Nanobody mutations at the surface of a DUF3024 protein

The target is a DUF3024 domain-containing protein from Lentzea: MPVPDTHLRQIVRWCEGKVPERVRHQVRVEHAVRGSNVTILERRAPWNEEFGPEWTRQAIAQLRFDGTSWWLYWPDRNTRWHLFEDARAPAVSPGPLLDVIDDPRSPFWG

The starting nanobody, numbered sequentially like the target, is: QVQLVESGGGSVQPGGSLRLSCVVSGYTIRIHATGWFRQVPGKGLEWVSGIETFFGTAYYADSVKGRFTISQDNAKNTVYLQMNSLKPEDTAMYYCAAMAHRGLLSPDYIYWGKGTQVTVSS

Predicted structure:
Amino acid sequence: MPVPDTHLRQIVRWCEGKVPERVRHQVRVEHAVRGSNVTILERRAPWNEEFGPEWTRQAIAQLRFDGTSWWLYWPDRNTRWHLFEDARAPAVSPGPLLDVIDDPRSPFWG
Amino acid sequence: QVQLVESGGGSVQPGGSLRLSCVVSGYTIRIHATGWFRQVPGKGLEWVSGIETFFGTAYYADSVKGRFTISQDNAKNTVYLQMNSLKPEDTAMYYCAAMAHRGLLSPDYIYWGKGTQVTVSS
Repeated sequence: MPVPDTHLRQIVRWCEGKVPERVRHQVRVEHAVRGSNVTILERRAPWNEEFGPEWTRQAIAQLRFDGTSWWLYWPDRNTRWHLFEDARAPAVSPGPLLDVIDDPRSPFWG
Repeated sequence: QVQLVESGGGSVQPGGSLRLSCVVSGYTIRIHATGWFRQVPGKGLEWVSGIETFFGTAYYADSVKGRFTISQDNAKNTVYLQMNSLKPEDTAMYYCAAMAHRGLLSPDYIYWGKGTQVTVSS
């Protein structure tokens, strides 16, 4: 099930806008596409030079397209994905689910 | 209030092994990496190893590659350092450290344990 290009671009633009310029040296939001799944990733700067130049990776959320609708998943501590139940899900476009992730009271960002 | 409690230190002969544990506890905070540092008397703090919480990618200082292995059990909130082929030069106070934050735009903090002594002597 290919992800619609317009929906993927919406997710990408959302990721690019999440972190203000003043803090991009310490944290970034990125995406990874695998099949019909788009994973939202939090990247954080390394804590010292000996740890290497690599930023850490943390999966925050996953948007899954089923050919018609988008679904929102969250990861537990054992890297298992669970359906996040919210009145805005499922949705015909990613926007409502991105709003769920954006809610400042939501658990997605820690 | 993140707390880190190390255990597993002790005295061993050269060539011996020890396994250090670090139990992390606390509420409402995202730990995104945990690691081990050590301090030898007369020298500064030296990074030993680190592990990313979610993906489990492990990193090592060159001085311990091939001898030490970091691992984690996220269900138990515990990080381990398996130390094999120990040398007198590995004698140090070993500290667990966790890199954490409280939301996307918050700065990172480093939380430290109180340390556990490892002594390698003949």

All structures and effects described here come from computation, and none is measured by experiment.

Q: With the starting nanobody as the template, what does p.Gly103Asp + p.Pro107Lys + p.Asp108Phe do in CDR3?

A: The mutant is predicted to bind worse. Binder Asp108 forms a salt bridge with target Arg44; phenylalanine rests against Arg44 and target Trp47 but cannot pair with the charge. Binder Asp103 adds a backbone hydrogen bond to Arg44, and Lys107 stays peripheral. The lost salt bridge is a plausible cause.

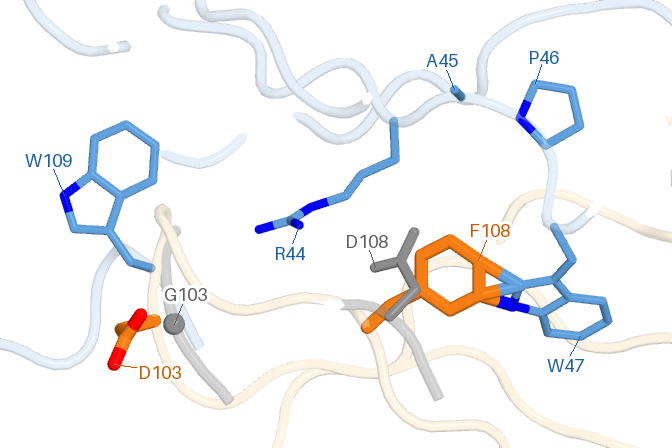
Binder p.Asp108Phe and p.Gly103Asp near target Arg44, Trp47 and Trp109, with old side chains gray, new ones orange and target residues blue. Dashes in these pictures mark polar contacts in a single prediction; the text follows the consensus of the predictions, so the two can differ.

Q: What about p.Phe54Gly + p.Pro107Thr, in CDR2 and CDR3?

A: Predicted binding is far worse, and no reliable complex emerges. Binder Phe54 lies against target Gln58, Ala59, Pro75 and Thr79, while Pro107 only grazes the target. Glycine has no side chain to cover that patch, making it the likelier culprit.

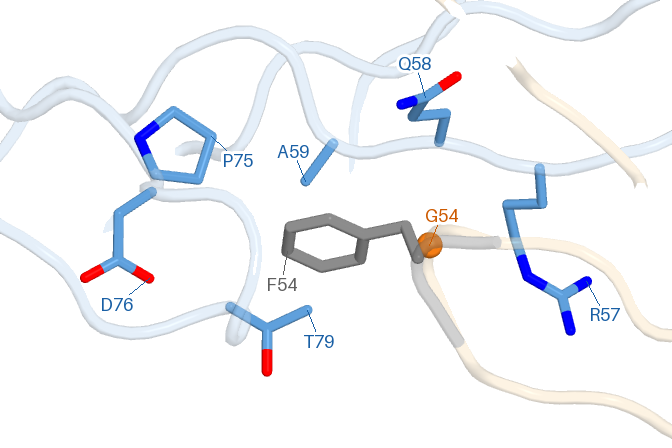
Binder p.Phe54Gly beside target Gln58, Ala59, Pro75 and Thr79.

Q: How does p.Tyr59His + p.His101Asn, in CDR2 and CDR3, fare?

A: It is predicted to bind better and becomes the template. Binder Asn101 stays against target Arg44 but lacks the histidine's hydrogen bond to target Glu42. Binder position 59 only brushes target Glu54 with either residue. These contacts do not explain the gain.

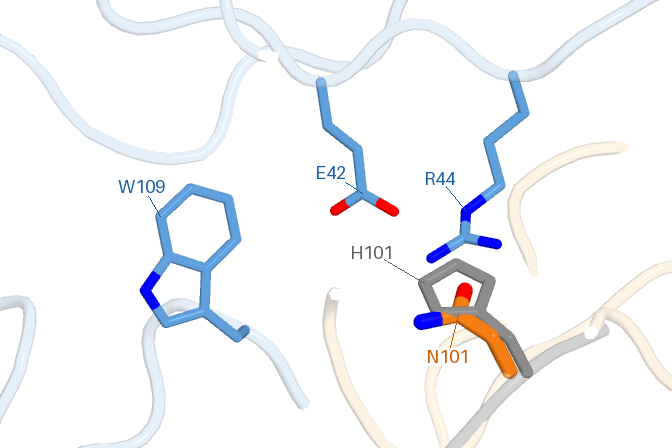
Binder p.His101Asn near target Glu42, Arg44 and Trp109.

Q: What follows from p.His32Asn + p.Asn101His + p.Ser106Pro, in CDR1 and CDR3?

A: This mutant is predicted to bind better and is the new template. Binder Asn32 exchanges contact with target Arg44 for a hydrogen bond to target Thr56. The restored His101 hydrogen-bonds to target Glu42 and Arg44. Pro106 gives up serine's backbone bond to Arg44 and settles against target Val23, Gln26 and Val27. Its nonpolar ring suits the valines and may stiffen the loop, but the credit cannot be divided.

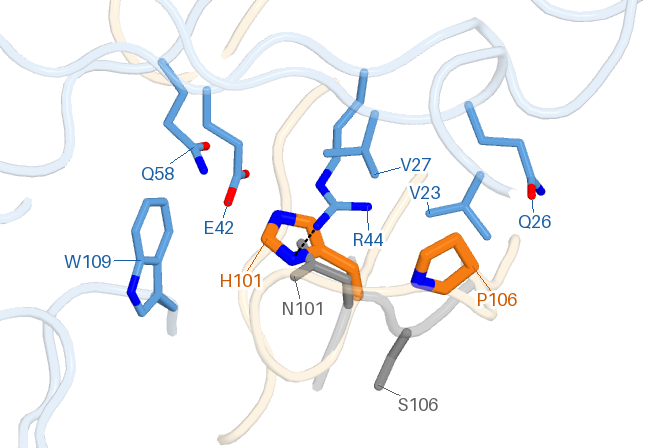
Binder p.Asn101His and p.Ser106Pro with target Val23, Gln26, Val27, Glu42 and Arg44.

Q: What is the effect of p.Phe55Glu + p.Ala97Leu, in CDR2 and CDR3?

A: The prediction is worse binding. Binder Phe55 covers target Leu41, Arg57 and Gln58, whereas glutamate keeps only Arg57, now through a salt bridge. Binder Leu97 reaches target Trp47. An exposed charge pair competes with water and may not repay the lost aromatic contact.

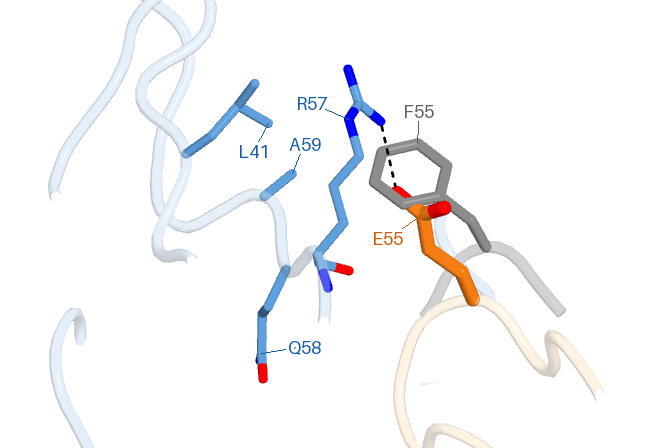
Binder p.Phe55Glu beside target Leu41, Arg57 and Gln58.

Q: And p.Met99Glu + p.Pro106Ile, both in CDR3?

A: These are predicted to make binding far worse. Binder Met99 lies on target Pro46, Trp47 and Phe51, a nonpolar surface ill suited to a charge, and glutamate scarcely reaches Trp47. Ile106 loses the proline's contacts around target Val23. Either loss could matter.

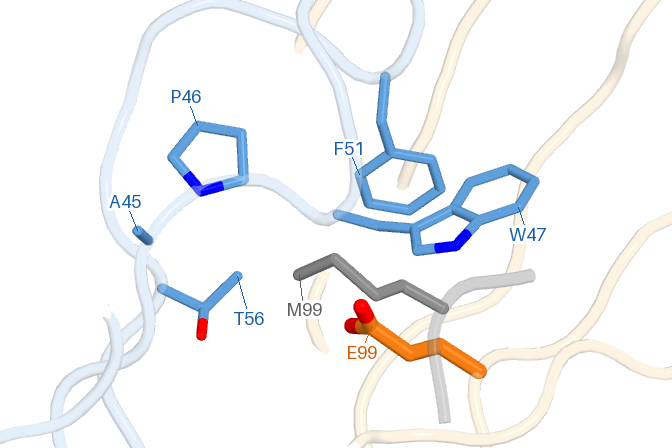
Binder p.Met99Glu near target Pro46, Trp47 and Phe51.

Q: What happens with p.Arg30Val + p.Glu52Gly + p.Pro106Gly, one in each CDR?

A: The mutant is predicted to bind far worse. Binder Arg30 touches target Gln58 and Gly110 and hydrogen-bonds to the Phe108 backbone, while binder Glu52 meets target Thr56 and the Arg57 backbone. None of the smaller replacements, Gly106 included, keeps a lasting contact, and the glycines may also loosen their loops.

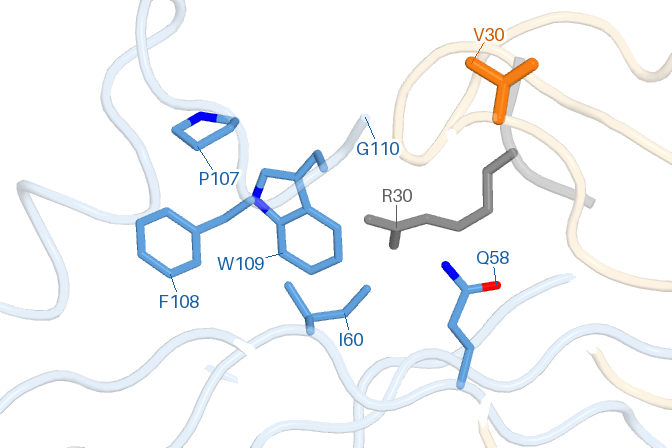
Binder p.Arg30Val near target Gln58, Phe108 and Gly110.

Q: How does CDR2 take p.Phe54Met + p.Phe55Glu?

A: Binding is predicted to be far worse. Binder Met54 keeps target Gln58, Ala59 and Pro75 but loses Thr79, and Glu55 retains only a salt bridge to target Arg57. Removing both rings may leave this surface too thinly covered. Farther off, binder Met99 loses target Pro46 and Phe51.

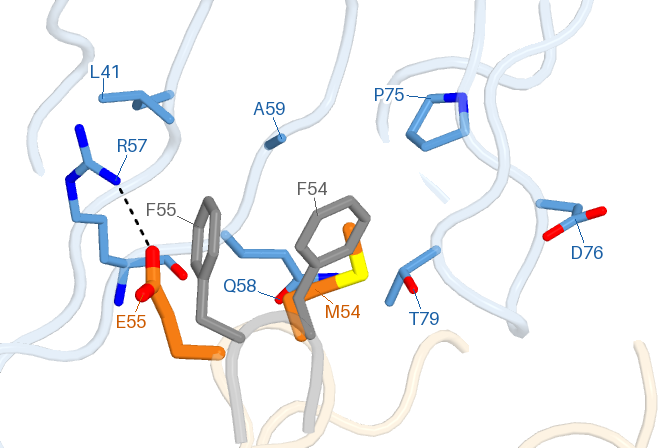
Binder p.Phe54Met and p.Phe55Glu with target Leu41, Arg57, Gln58, Pro75 and Thr79.

Q: What comes of p.Thr34Lys + p.Ile110Arg, in CDR1 and CDR3?

A: Predicted binding is about the same, and the template stays. Binder Ile110 touches target Trp47 and Phe51; arginine keeps Trp47. Lys34 skims Phe51, where threonine had no regular partner. Long side chains may be tolerated because they offer carbon to the rings while holding their charges away.

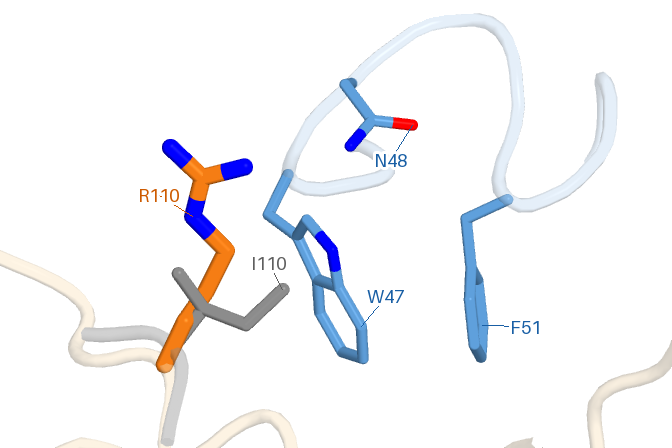
Binder p.Ile110Arg beside target Trp47 and Phe51.

Q: What about p.Ala33Leu + p.Ala97Gln, in CDR1 and CDR3?

A: The mutant is predicted to bind about as well as the template and is not kept. Binder Leu33 adds target Thr56 to alanine's contact with Phe51, and Gln97 only brushes target Trp47. Losses elsewhere, including binder Met99 against Phe51, may offset the addition.

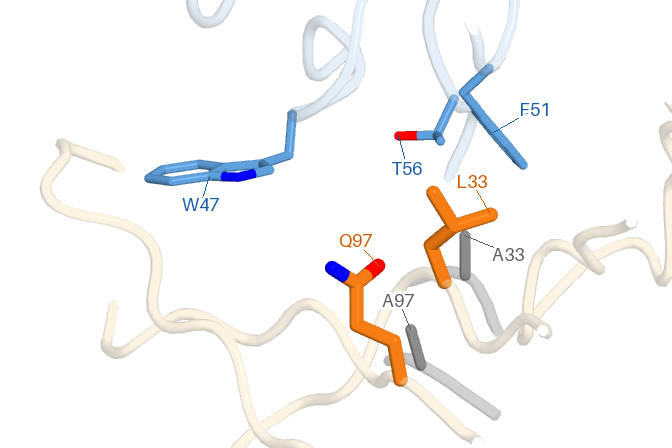
Binder p.Ala33Leu and p.Ala97Gln near target Trp47, Phe51 and Thr56.

Q: What does p.Thr34Pro + p.Leu104Glu do, in CDR1 and CDR3?

A: It is predicted to bind far worse, with no dependable placement. Binder Leu104 nestles among target Lys18, Val19, Val29, Glu42 and Trp109, its backbone bonded to Arg44. Glutamate would bring a charge into this largely nonpolar pocket, beside the like-charged Glu42. Proline at 34 could also distort the nanobody.

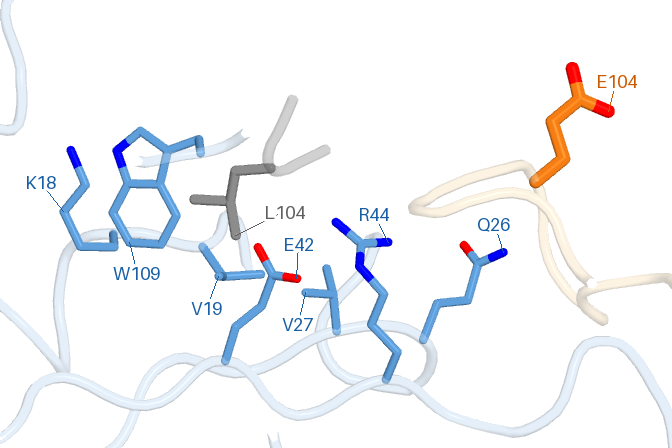
Binder p.Leu104Glu, laid onto the template's pose, among target Lys18, Val19, Glu42 and Trp109.

Q: How does p.Gly35Val + p.Pro106Ala, in CDR1 and CDR3, compare?

A: Worse binding is predicted. Binder Val35 gains contact with target Phe51. Ala106 makes a backbone bond to target Arg44, as serine did, but leaves Val23, Gln26 and Val27. Since isoleucine and glycine also lose that patch, proline's shape seems to matter more than bulk.

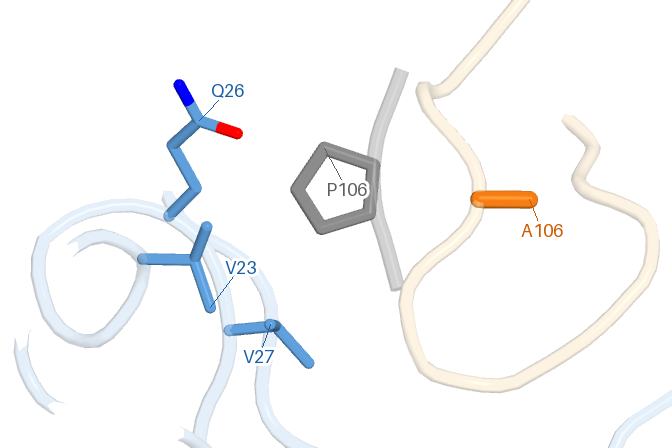
Binder p.Pro106Ala beside target Val23, Gln26 and Val27.

Q: What is the result of p.Phe54Met + p.Phe55Tyr + p.His59Gly, all in CDR2?

A: Predicted binding is essentially unchanged, so the template stands. Binder Met54 again loses target Thr79, Tyr55 holds target Arg57 and Gln58 but not Leu41, and Gly59 gives up target Glu54. Methionine is thus tolerable at 54 here. The contrast with p.Phe54Met + p.Phe55Glu suggests that a ring at 55 matters, although position 59 also differs.

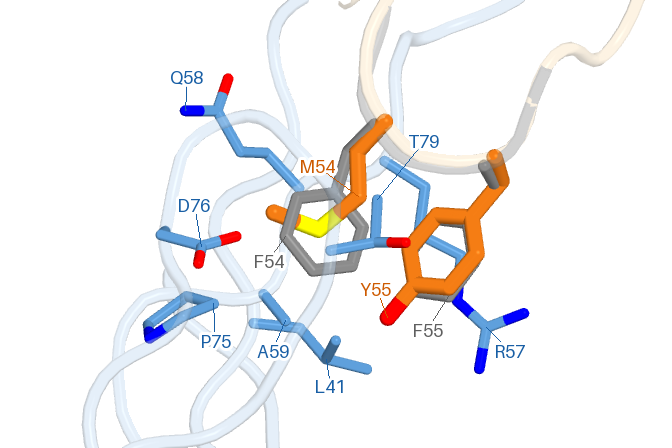
Binder p.Phe54Met and p.Phe55Tyr with target Arg57, Gln58, Ala59 and Pro75.

Q: What about p.Asn32Asp + p.Leu104Val + p.Ile110Val, in CDR1 and CDR3?

A: The mutant is predicted to bind far worse and finds no convincing pose. The shorter valines may underfill the pocket around binder Leu104 and pull position 110 back from target Trp47 and Phe51. Asp32 puts a charge where asparagine bonds to target Thr56. No single cause can be isolated.

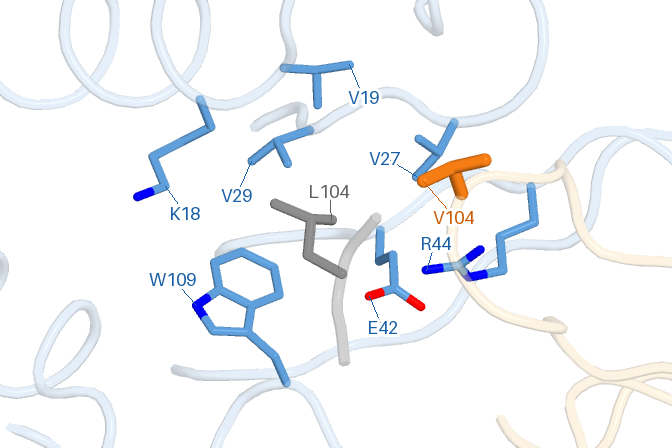
Binder p.Leu104Val, laid onto the template's pose, among target Val19, Val29, Glu42 and Trp109.

Q: And p.Phe55Ile + p.His59Tyr + p.Pro106Leu, in CDR2 and CDR3?

A: The prediction is far worse binding, with the complex too uncertain to read. The mutant removes the binder's ring against target Arg57 and its proline against target Val23, and undoes the histidine at 59. Staying hydrophobic at 55 and 106 is apparently no guarantee of fit.

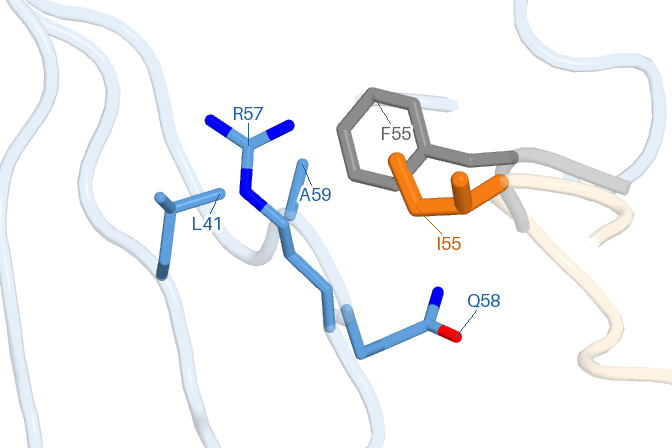
Binder p.Phe55Ile beside target Leu41, Arg57 and Gln58.

Q: How does p.Phe55Tyr + p.His59Tyr + p.Leu104Asn, in the same loops, fare?

A: It is predicted to bind far worse, without a trustworthy pose. Binder Tyr55 and Tyr59 have each appeared in workable models, so suspicion falls on Asn104. Its polar amide is a poor match for target Val19, Val29 and Trp109.

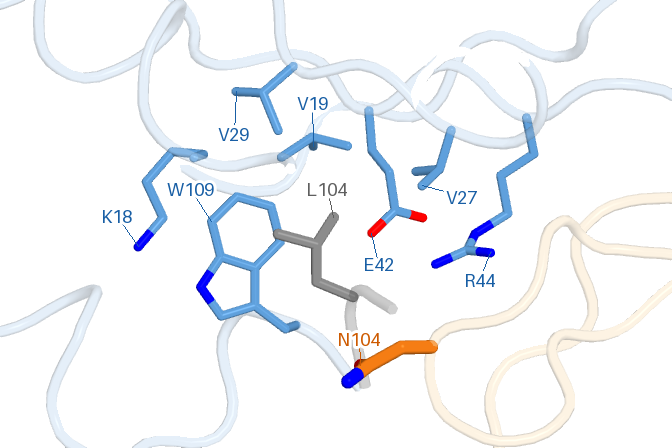
Binder p.Leu104Asn, laid onto the template's pose, among target Val19, Val29 and Trp109.

Q: What follows from p.Tyr27Phe + p.Arg30Glu + p.His101Gln, in CDR1 and CDR3?

A: Predicted binding is far worse, and the placement is unresolved. Binder Glu30 cannot donate arginine's hydrogen bond to the target Phe108 backbone, a likely cost. Gln101 may disturb the bonds to target Glu42 and Arg44, though asparagine was tolerated there. Binder Tyr27 only grazes target Arg77 to begin with.

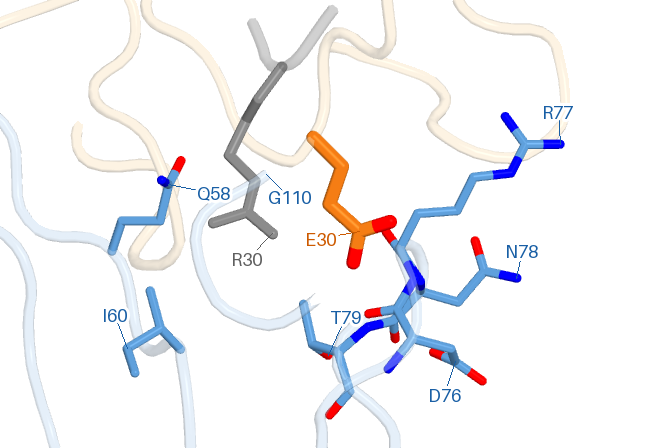
Binder p.Arg30Glu, laid onto the template's pose, near target Gln58, Arg77 and Gly110.

Q: What does p.Ala33Ile + p.Thr34Met do in CDR1?

A: The mutant is predicted to bind better and becomes the template. Binder Ile33 extends alanine's contact with target Phe51 to Trp47 and Thr56, while Met34 lightly touches Trp47. Binder His59 now meets Phe51 and bonds to its backbone, although binder Asn32 loses its bond to Thr56. Isoleucine's branched shape may fit the aromatic patch, as leucine did not reach Trp47, but their accompanying mutations differ.

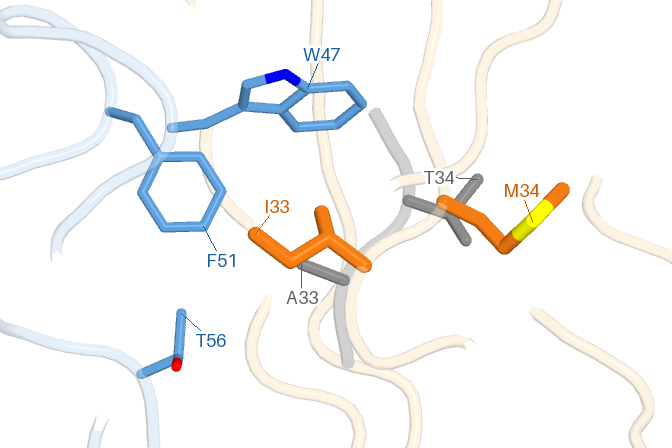
Binder p.Ala33Ile and p.Thr34Met beside target Trp47, Phe51 and Thr56.

The best design carries p.His32Asn + p.Ala33Ile + p.Thr34Met + p.Tyr59His + p.Ser106Pro and is predicted to bind far better than the start, with a confidently modelled interface: QVQLVESGGGSVQPGGSLRLSCVVSGYTIRINIMGWFRQVPGKGLEWVSGIETFFGTAHYADSVKGRFTISQDNAKNTVYLQMNSLKPEDTAMYYCAAMAHRGLLPPDYIYWGKGTQVTVSS

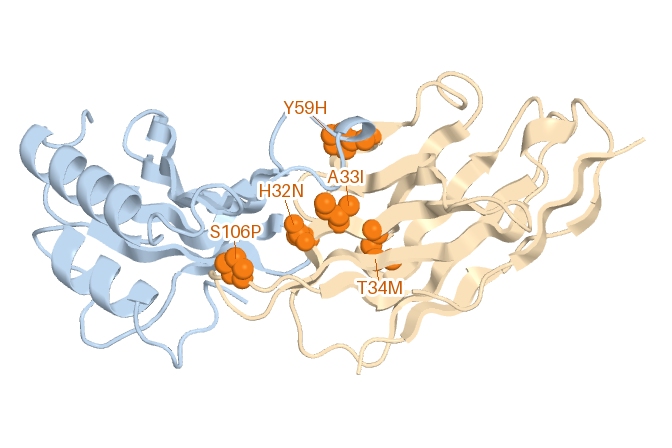
The final complex, with the target pale blue, the binder pale orange and side chains that differ from the start as orange spheres.

What does this target want from a binder? Every mutant combines changes, so the preferences are inferences. The predictions favor leucine at binder position 104, in the pocket lined by target Val19, Val29 and Trp109, and proline at 106 against target Val23 and Val27. They favor Asp108 paired with target Arg44, with His101 alongside, and Arg30 bonding to the target backbone at Phe108. In CDR2 they favor a large nonpolar residue at 54 and an aromatic ring at 55. Target Trp47 and Phe51 are best met by nonpolar side chains such as binder Ile33, Met99 and the framework's Trp47, with His59 at the edge.

The predictions disfavor shorter or polar residues at binder position 104, replacing Pro106 or Asp108, glycine at 54, and glutamate at 30, 55 or 99. Above all, they give no support to trading a well-fitted nonpolar contact for an exposed salt bridge.